# Reshaping a minibinder against a DUF4259 protein

The starting design was a 64-residue minibinder that set two helices and their connecting loop against a DUF4259 domain-containing protein from Streptomycetaceae.

Target sequence: MGTWDIGPFDNDTAADFAHTLDETAEDEREVLVRATLARAVRALDHLEGPEGDEAVAAAALVAAQCPGGEPVCDVYGPEETLPVFAAGLRPLAVEALDRVVSEASELAELWDETPDGPAWRAVIGRLRDVLDPPVPPQEDILFETVVASGRFRD

Starting binder: MTPEELLKRSVLRQFAAYKKRQRKRYKKKPGKNKFSLEEILERGAAFKARYYQLKLRRLRAALA

Backbone model:
């Protein structure tokens, strides 16, 4: 497994996954992405590094279709068109990313022993936030409710 | 051959394959890479060395 930076496609496993997607029929690409995410989620006692790398790559492809999602790296990412993924892939991708950064994850253990570990975890966190955006602050909602209800004091 | 010697050989083979793949990949998309080829190889070596140390520690703990 060769790796040169913290990005989702900055490793040989992710680049090979992108190549596999390019060779897969367009109507089967979502099935491959789903299977890759599900494999990481279902890892029982230990998640091997390559399975983690593929899961992060797959999650980045899903995140790229979300509001606020960044385009995937065009140097190492897939070159062919991807279908619009089913909405159900978003929560699956979140579960996969949570598995990747959990205990008994070889990929997380490797990154945590590098100076770039915090930066790598920040990349994962940004993907997660795109896939599952935080709820807006309650005071903003309360303010709008008061104004809209006409209970604004004279 | 000892388990440690087998591990070292495996890691060296992985890195040799990595270098070969990166040279081929770099030729396909010249000028699009964030890093020079030399930087990509240096970064890959650093990460592979950490991988080796992790696997070595696990191997030693299992044999202790």

The binder's first helix lay against the target's Trp4, Asp12 and Asp16, and its loop reached the target's Asp5, Val75 and Tyr76. Its second helix crossed the target's N-terminus and continued over Leu110 and Trp111 to Glu106, Glu109 and Glu113. All structures and binding effects here came from computational prediction, not from measurement.

Each mutant was built on the current lead, initially the starting design, and compared with it.

## The second helix

The first mutant changed arginine 43 to histidine, arginine 50 to serine and arginine 58 to asparagine, and predicted binding was far weaker. Binder Arg43 had gripped the target's Trp4 and Asp5, Arg50 had hydrogen-bonded to the target's Glu113 backbone, and Arg58 had paired with its Glu106 and Glu109. The mutant could not be docked reliably, but removing so much positive charge opposite an acidic surface is a plausible cause.

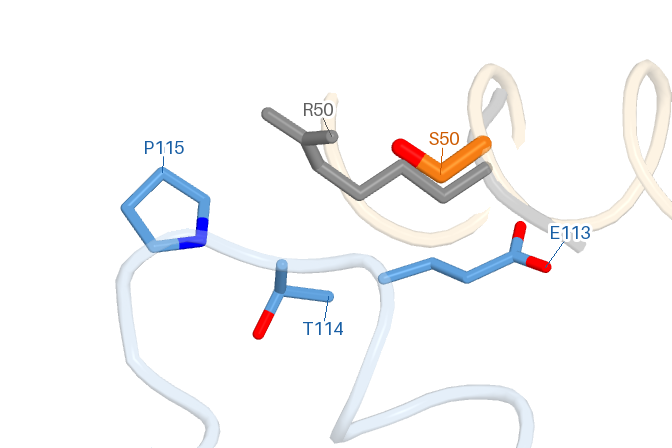
Arginine 50 to serine, overlaid on the earlier pose near Glu113 and Thr114, with the old side chain gray, the new one orange and target residues blue. Dashes in these pictures mark polar contacts in a single prediction; a bond that most other predictions lack is treated as absent in the text.

Swapping phenylalanine 47 to asparagine, arginine 50 to lysine and arginine 57 to leucine was predicted to impair binding. Binder Asn47 hydrogen-bonded to the target's Thr3 backbone but gave up the ring's nonpolar contact with Leu110 and Trp111. Lys50 preserved the bond to the target's Glu113 backbone, whereas Leu57 could not replace a salt bridge to that glutamate.

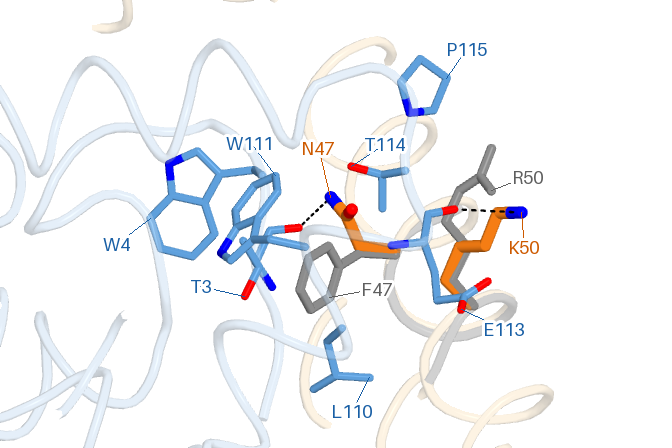
Arginine 50 to lysine and phenylalanine 47 to asparagine, with target Thr3, Leu110, Trp111 and Glu113.

Isoleucine 40 to phenylalanine, arginine 43 to proline and tyrosine 51 to phenylalanine were together predicted to be severely damaging. Binder Ile40 and Arg43 had rested on the target's Trp4, and Tyr51 on its Leu110. No trustworthy complex emerged, but proline is a natural suspect because it disrupts helices. The starting design remained the current lead.

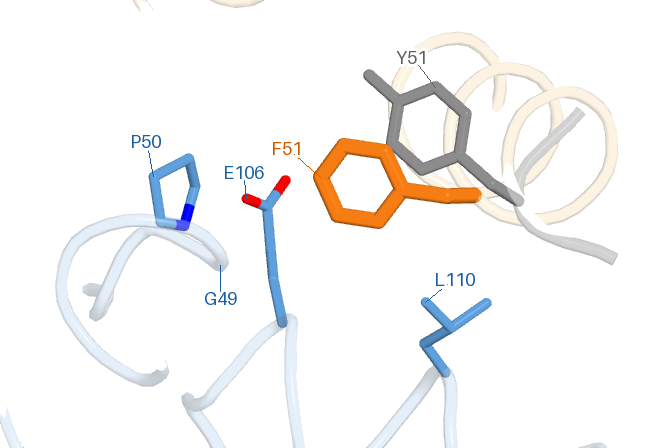
Tyrosine 51 to phenylalanine, near target Glu106 and Leu110.

## Around the target's N-terminus and Asp12

A mutant combining tyrosine 18 to glutamine, asparagine 33 to valine and phenylalanine 47 to tryptophan was expected to enhance affinity, and it became the current lead. Binder Trp47 kept the packing against the target's Thr3, Leu110 and Trp111, reached Gly2, and added hydrogen bonds to Thr3 and the Met1 backbone. An indole offers both a broad face and a hydrogen-bond donor, which may suit this partly polar site. Gln18 left the target's Gly2 and Trp4 for Met1, while Val33 traded a hydrogen bond to the target's Tyr76 for packing on it and Val75. No swap could be credited alone.

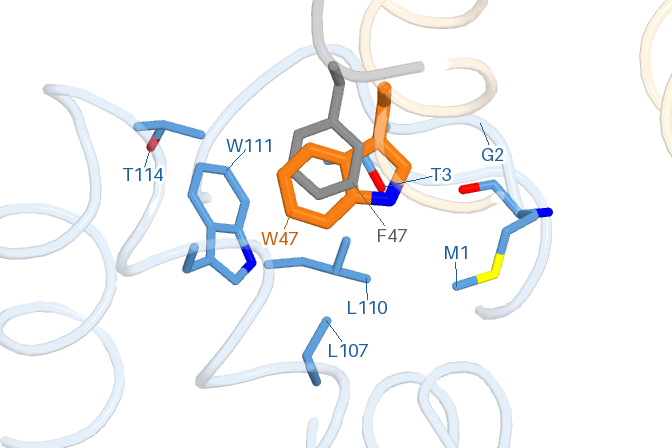
Phenylalanine 47 to tryptophan, among target Met1, Thr3, Leu110 and Trp111.

With glutamine 18 to valine, arginine 25 to lysine and isoleucine 40 to threonine, predicted binding was weaker. Binder Val18 lost touch with the target's Met1. Lys25 still lay on the target's Tyr76 but lacked the arginine's contact with Ala15 and salt bridge to Asp16, suggesting that charge alone was insufficient. Thr40 stayed against the target's Trp4.

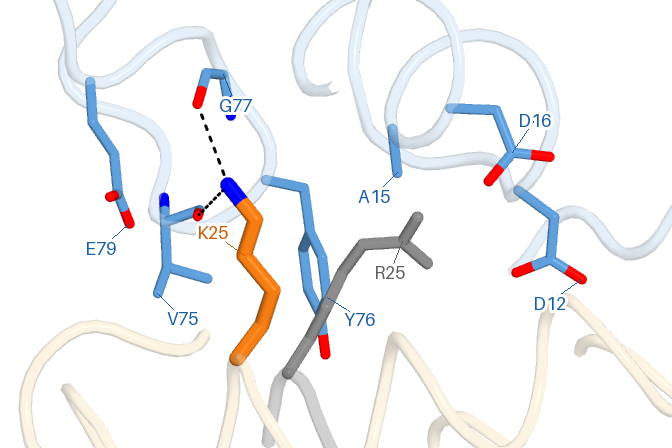
Arginine 25 to lysine, with target Ala15, Asp16 and Tyr76.

Changing arginine 21 to methionine, arginine 25 to tyrosine and lysine 55 to leucine was expected to reduce affinity. The binder's arginines had both paired with the target's Asp16, and Lys55 with its Glu48 and Glu106. Met21 now packed around the target's Asp16, Tyr25 met its Val75 and Tyr76, and Leu55 only grazed its Glu106. This packing apparently could not repay the lost salt bridges.

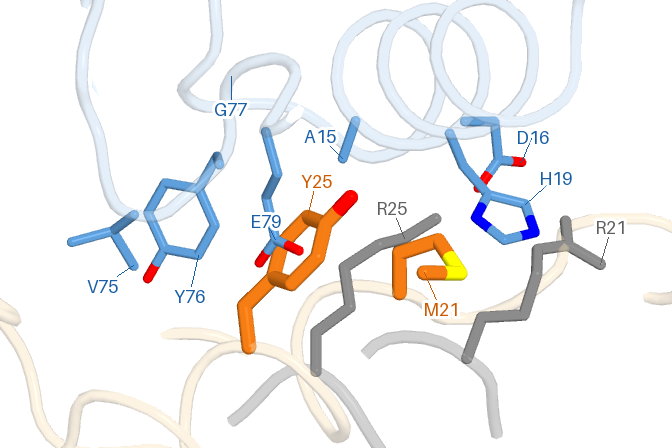
Arginine 25 to tyrosine and arginine 21 to methionine, near target Asp16, His19 and Tyr76.

The single swap of glycine 44 to methionine was predicted to be advantageous and was carried forward. The binder's glycine had scarcely reached the target, whereas Met44 packed against the target's Gly2 and Trp4. It probably filled vacant space, and methionine also favors a helix more than glycine does. Although binder Gln18 and Trp47 lost their hydrogen bonds to the target's Met1, Arg21 gained a salt bridge to its Asp12.

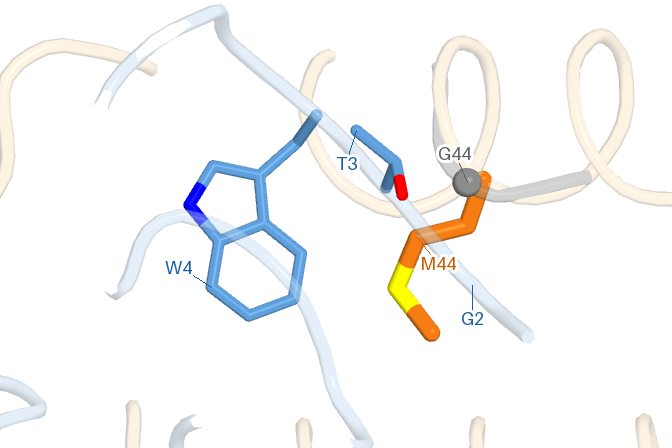
Glycine 44 to methionine, beside target Gly2, Thr3 and Trp4.

## The glutamate patch and its neighbors

Leucine 6 to arginine, glutamine 14 to methionine and leucine 54 to histidine were predicted to be tolerated, without displacing the current lead. Binder position 6 stayed clear of the target, and Met14 settled against the target's Met1. Where Leu54 had only packed, His54 hydrogen-bonded to the target's Glu106 and Glu109. However, binder Arg58 lost its salt bridge to that same Glu109, so the changes may have canceled out.

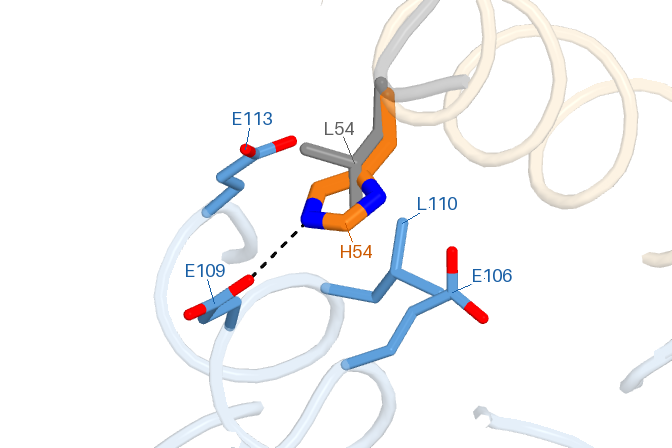
Leucine 54 to histidine, with target Glu106, Glu109 and Leu110.

Predicted binding was much weaker after swapping lysine 28 to arginine, valine 33 to isoleucine and lysine 55 to tyrosine. Binder Lys28 had paired with the target's Glu79, and Lys55 with its Glu48 and Glu106, but neither replacement held a stable contact. Ile33, like the valine, merely brushed the target. The whole binder shifted, perhaps because it had lost charged anchors at both ends of the site.

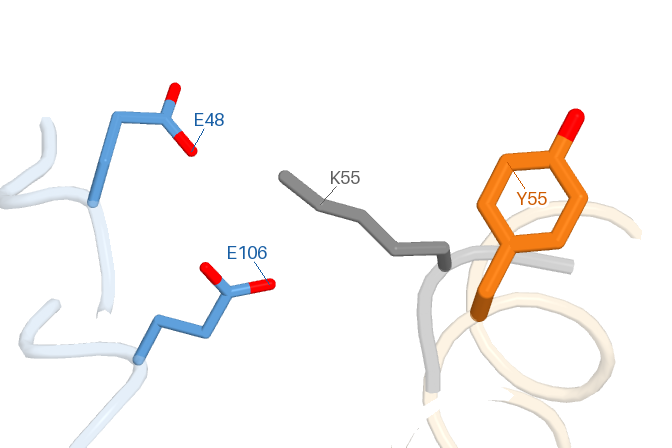
Lysine 55 to tyrosine, opposite target Glu48 and Glu106.

Glutamine 18 to methionine, tryptophan 47 to methionine and lysine 55 to arginine were predicted to improve binding, giving a new current lead. Binder Met18 added packing on the target's Met1, and Arg55 kept the lysine's salt bridges while also lying against the target's Glu106. The smaller Met47 gave up the target's Met1, Gly2 and Leu110 but retained Thr3 and Trp111 and reached Thr114. Binder Met44 also formed a backbone hydrogen bond with the target's Thr3. The predicted gain belonged to the combination and did not establish that methionine was preferable at position 47.

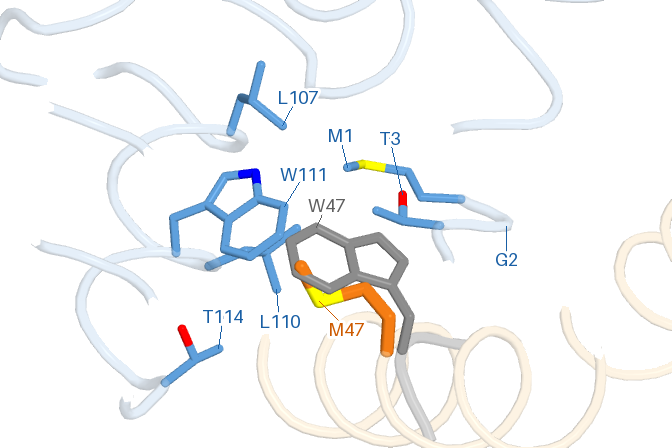
Tryptophan 47 to methionine, with target Thr3, Leu110, Trp111 and Thr114.

## The surfaces around the target's Trp4 and Trp111

The next mutant changed glutamine 22 to methionine, methionine 47 to tryptophan and leucine 54 to histidine, leaving predicted binding essentially unchanged and the current lead in place. Binder Trp47 recovered its broader footprint, and His54 again hydrogen-bonded to the target's Glu106 and Glu109. Possibly offsetting this, Met22 replaced a hydrogen bond to the target's Tyr76 with packing, and Met44 lost its backbone bond to the target's Thr3.

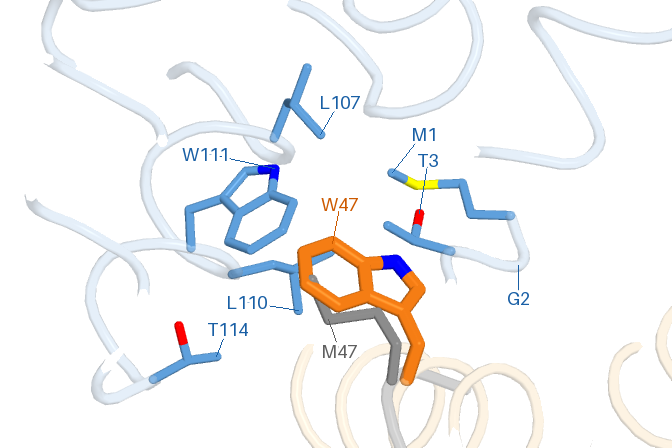
Methionine 47 to tryptophan, among target Met1, Gly2, Leu110 and Trp111.

Glutamine 22 to histidine, isoleucine 40 to leucine and arginine 57 to lysine were expected to reduce affinity sharply. Binder His22 hydrogen-bonded to the target's Asp12 instead of Tyr76, while Met18 and Arg25 lost their packing on that aspartate. Leu40 still touched the target's Trp4, but the shorter Lys57 did not sustain the salt bridge to its Glu113. These conservative-looking swaps may thus have loosened both helices.

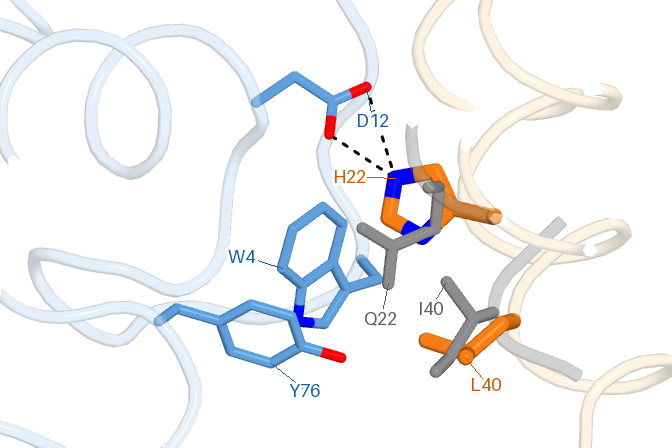
Glutamine 22 to histidine and isoleucine 40 to leucine, around target Trp4, Asp12 and Tyr76.

For valine 33 to serine, methionine 47 to tryptophan and lysine 48 to methionine, predicted binding was stronger, and this mutant became the current lead. Binder Ser33 hydrogen-bonded to the target's Tyr76, which the valine had hardly touched. Trp47 spanned the target's Met1, Thr3, Leu110 and Trp111, and Met48 extended the lysine's contact with the target's Met1 to Gly2. Binder Arg21 and Arg25 gave up their salt bridges to the target's Asp16, but both paired with its Asp12. Since restoring tryptophan had brought no net gain in an earlier combination, the accompanying swaps probably mattered.

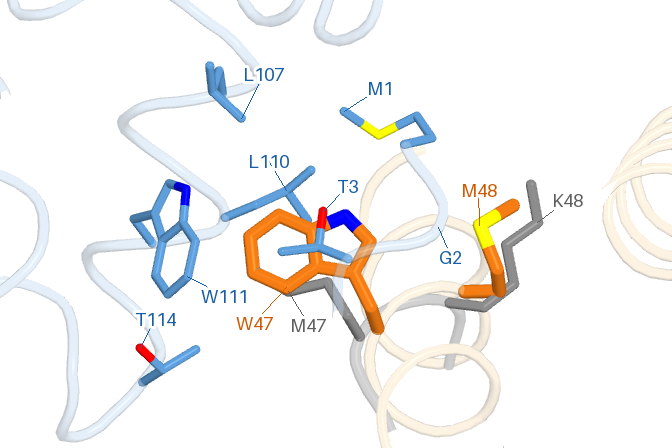
Methionine 47 to tryptophan and lysine 48 to methionine, beside target Met1, Gly2, Leu110 and Trp111.

## The first helix and the loop

Swapping methionine 18 to glutamine, phenylalanine 35 to tyrosine and glutamine 53 to arginine was predicted to be neutral, so the current lead stood. Binder Gln18 retained the methionine's packing and hydrogen-bonded to the target's Gly2 backbone. Tyr35 added a hydrogen bond to the target's Asp5, and position 53 remained outside the interface. Extra hydrogen bonds may yield little when they replace bonds to water.

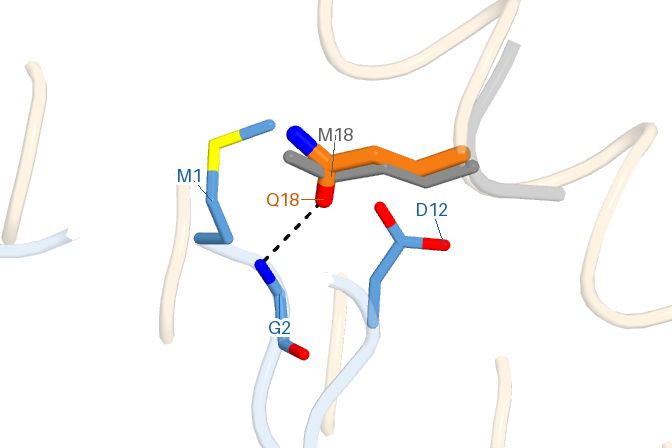
Methionine 18 to glutamine, with target Met1, Gly2 and Asp12.

A mutant bearing arginine 25 to tyrosine, phenylalanine 35 to glycine and arginine 50 to methionine was predicted to impair binding greatly. Binder Tyr25 still packed on the target's Ala15 and Tyr76 but abandoned the salt bridge and backbone hydrogen bond to Asp12. Met50 kept the contact with the target's Thr114 and added Leu110. Gly35 lost the packing on the target's Asp5 and may have slackened the loop, where Lys29 and Ser33 also lost hydrogen bonds.

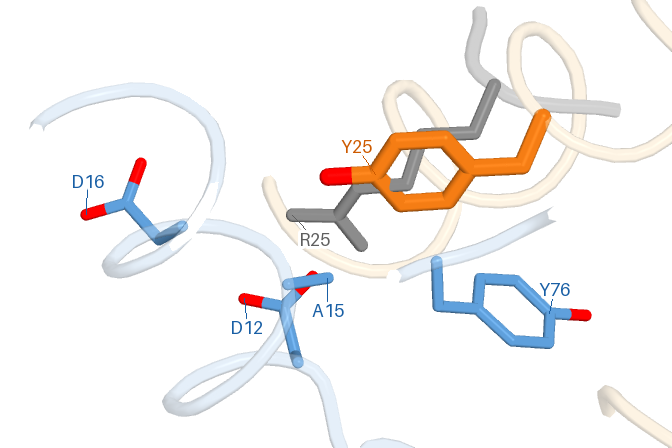
Arginine 25 to tyrosine, near target Asp12, Ala15 and Tyr76.

Methionine 18 to histidine, lysine 28 to arginine and methionine 48 to lysine were predicted to be damaging. Binder His18 hydrogen-bonded to the target's Asp12 but left its Met1. It may have competed with binder Arg21 and Arg25, each of which lost a bond to that aspartate. Lys48 no longer reached the target's Gly2, and Arg28 lost even the lysine's faint contact with the target's Glu79.

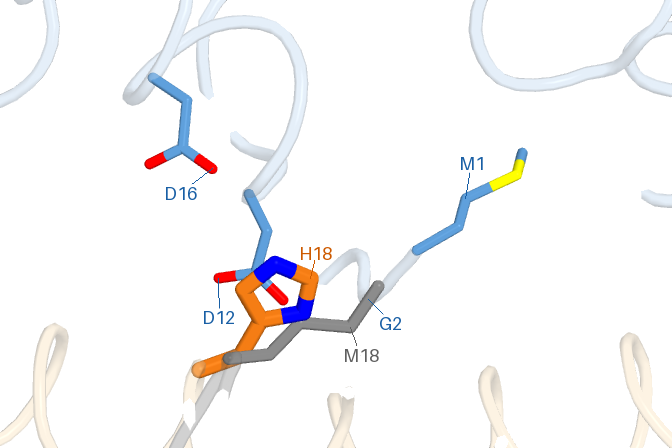
Methionine 18 to histidine, with target Met1, Asp12 and Asp16.

## The resulting interface

The best design was the mutant that introduced Ser33 and Met48. It differed from the start by Met18, Ser33, Met44, Trp47, Met48 and Arg55. Its interface was modelled with confidence, and its predicted binding was far stronger than the starting design's.

Final binder: MTPEELLKRSVLRQFAAMKKRQRKRYKKKPGKSKFSLEEILERMAAWMARYYQLRLRRLRAALA

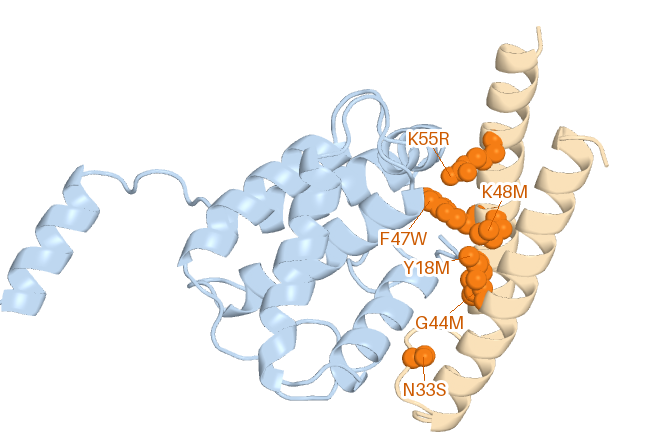
The final complex, with the target pale blue, the binder pale orange and the side chains changed from the start as orange spheres.

The predictions favored a largely nonpolar center ringed by positive charge. Binder Ile40, Met44, Trp47 and Met48 covered the target's N-terminal residues, with Trp47 also reaching its Leu110 and Trp111. Only Met44 was shown to be favorable in isolation. Methionine also served at position 47, and either methionine or glutamine could reach the target's Met1 from position 18.

Around this center, the predictions favored binder arginines at 21 and 25 for the target's Asp12, at 43 for its Trp4, at 50 beside its Thr114, and at 55, 57 and 58 for its glutamate patch. Gln22 and Ser33 supplied hydrogen bonds to the target's Tyr76, and an aromatic ring at 35 covered its Asp5.

The swaps to avoid, judged from combined mutants, were those that removed these charges, shortened Arg25 or Arg57 to lysine, put a small polar residue at 47, or introduced proline at 43 or glycine at 35. Histidines that bonded to the target's Asp12 also accompanied weaker predicted binding, so a new hydrogen bond was no assurance of a better design.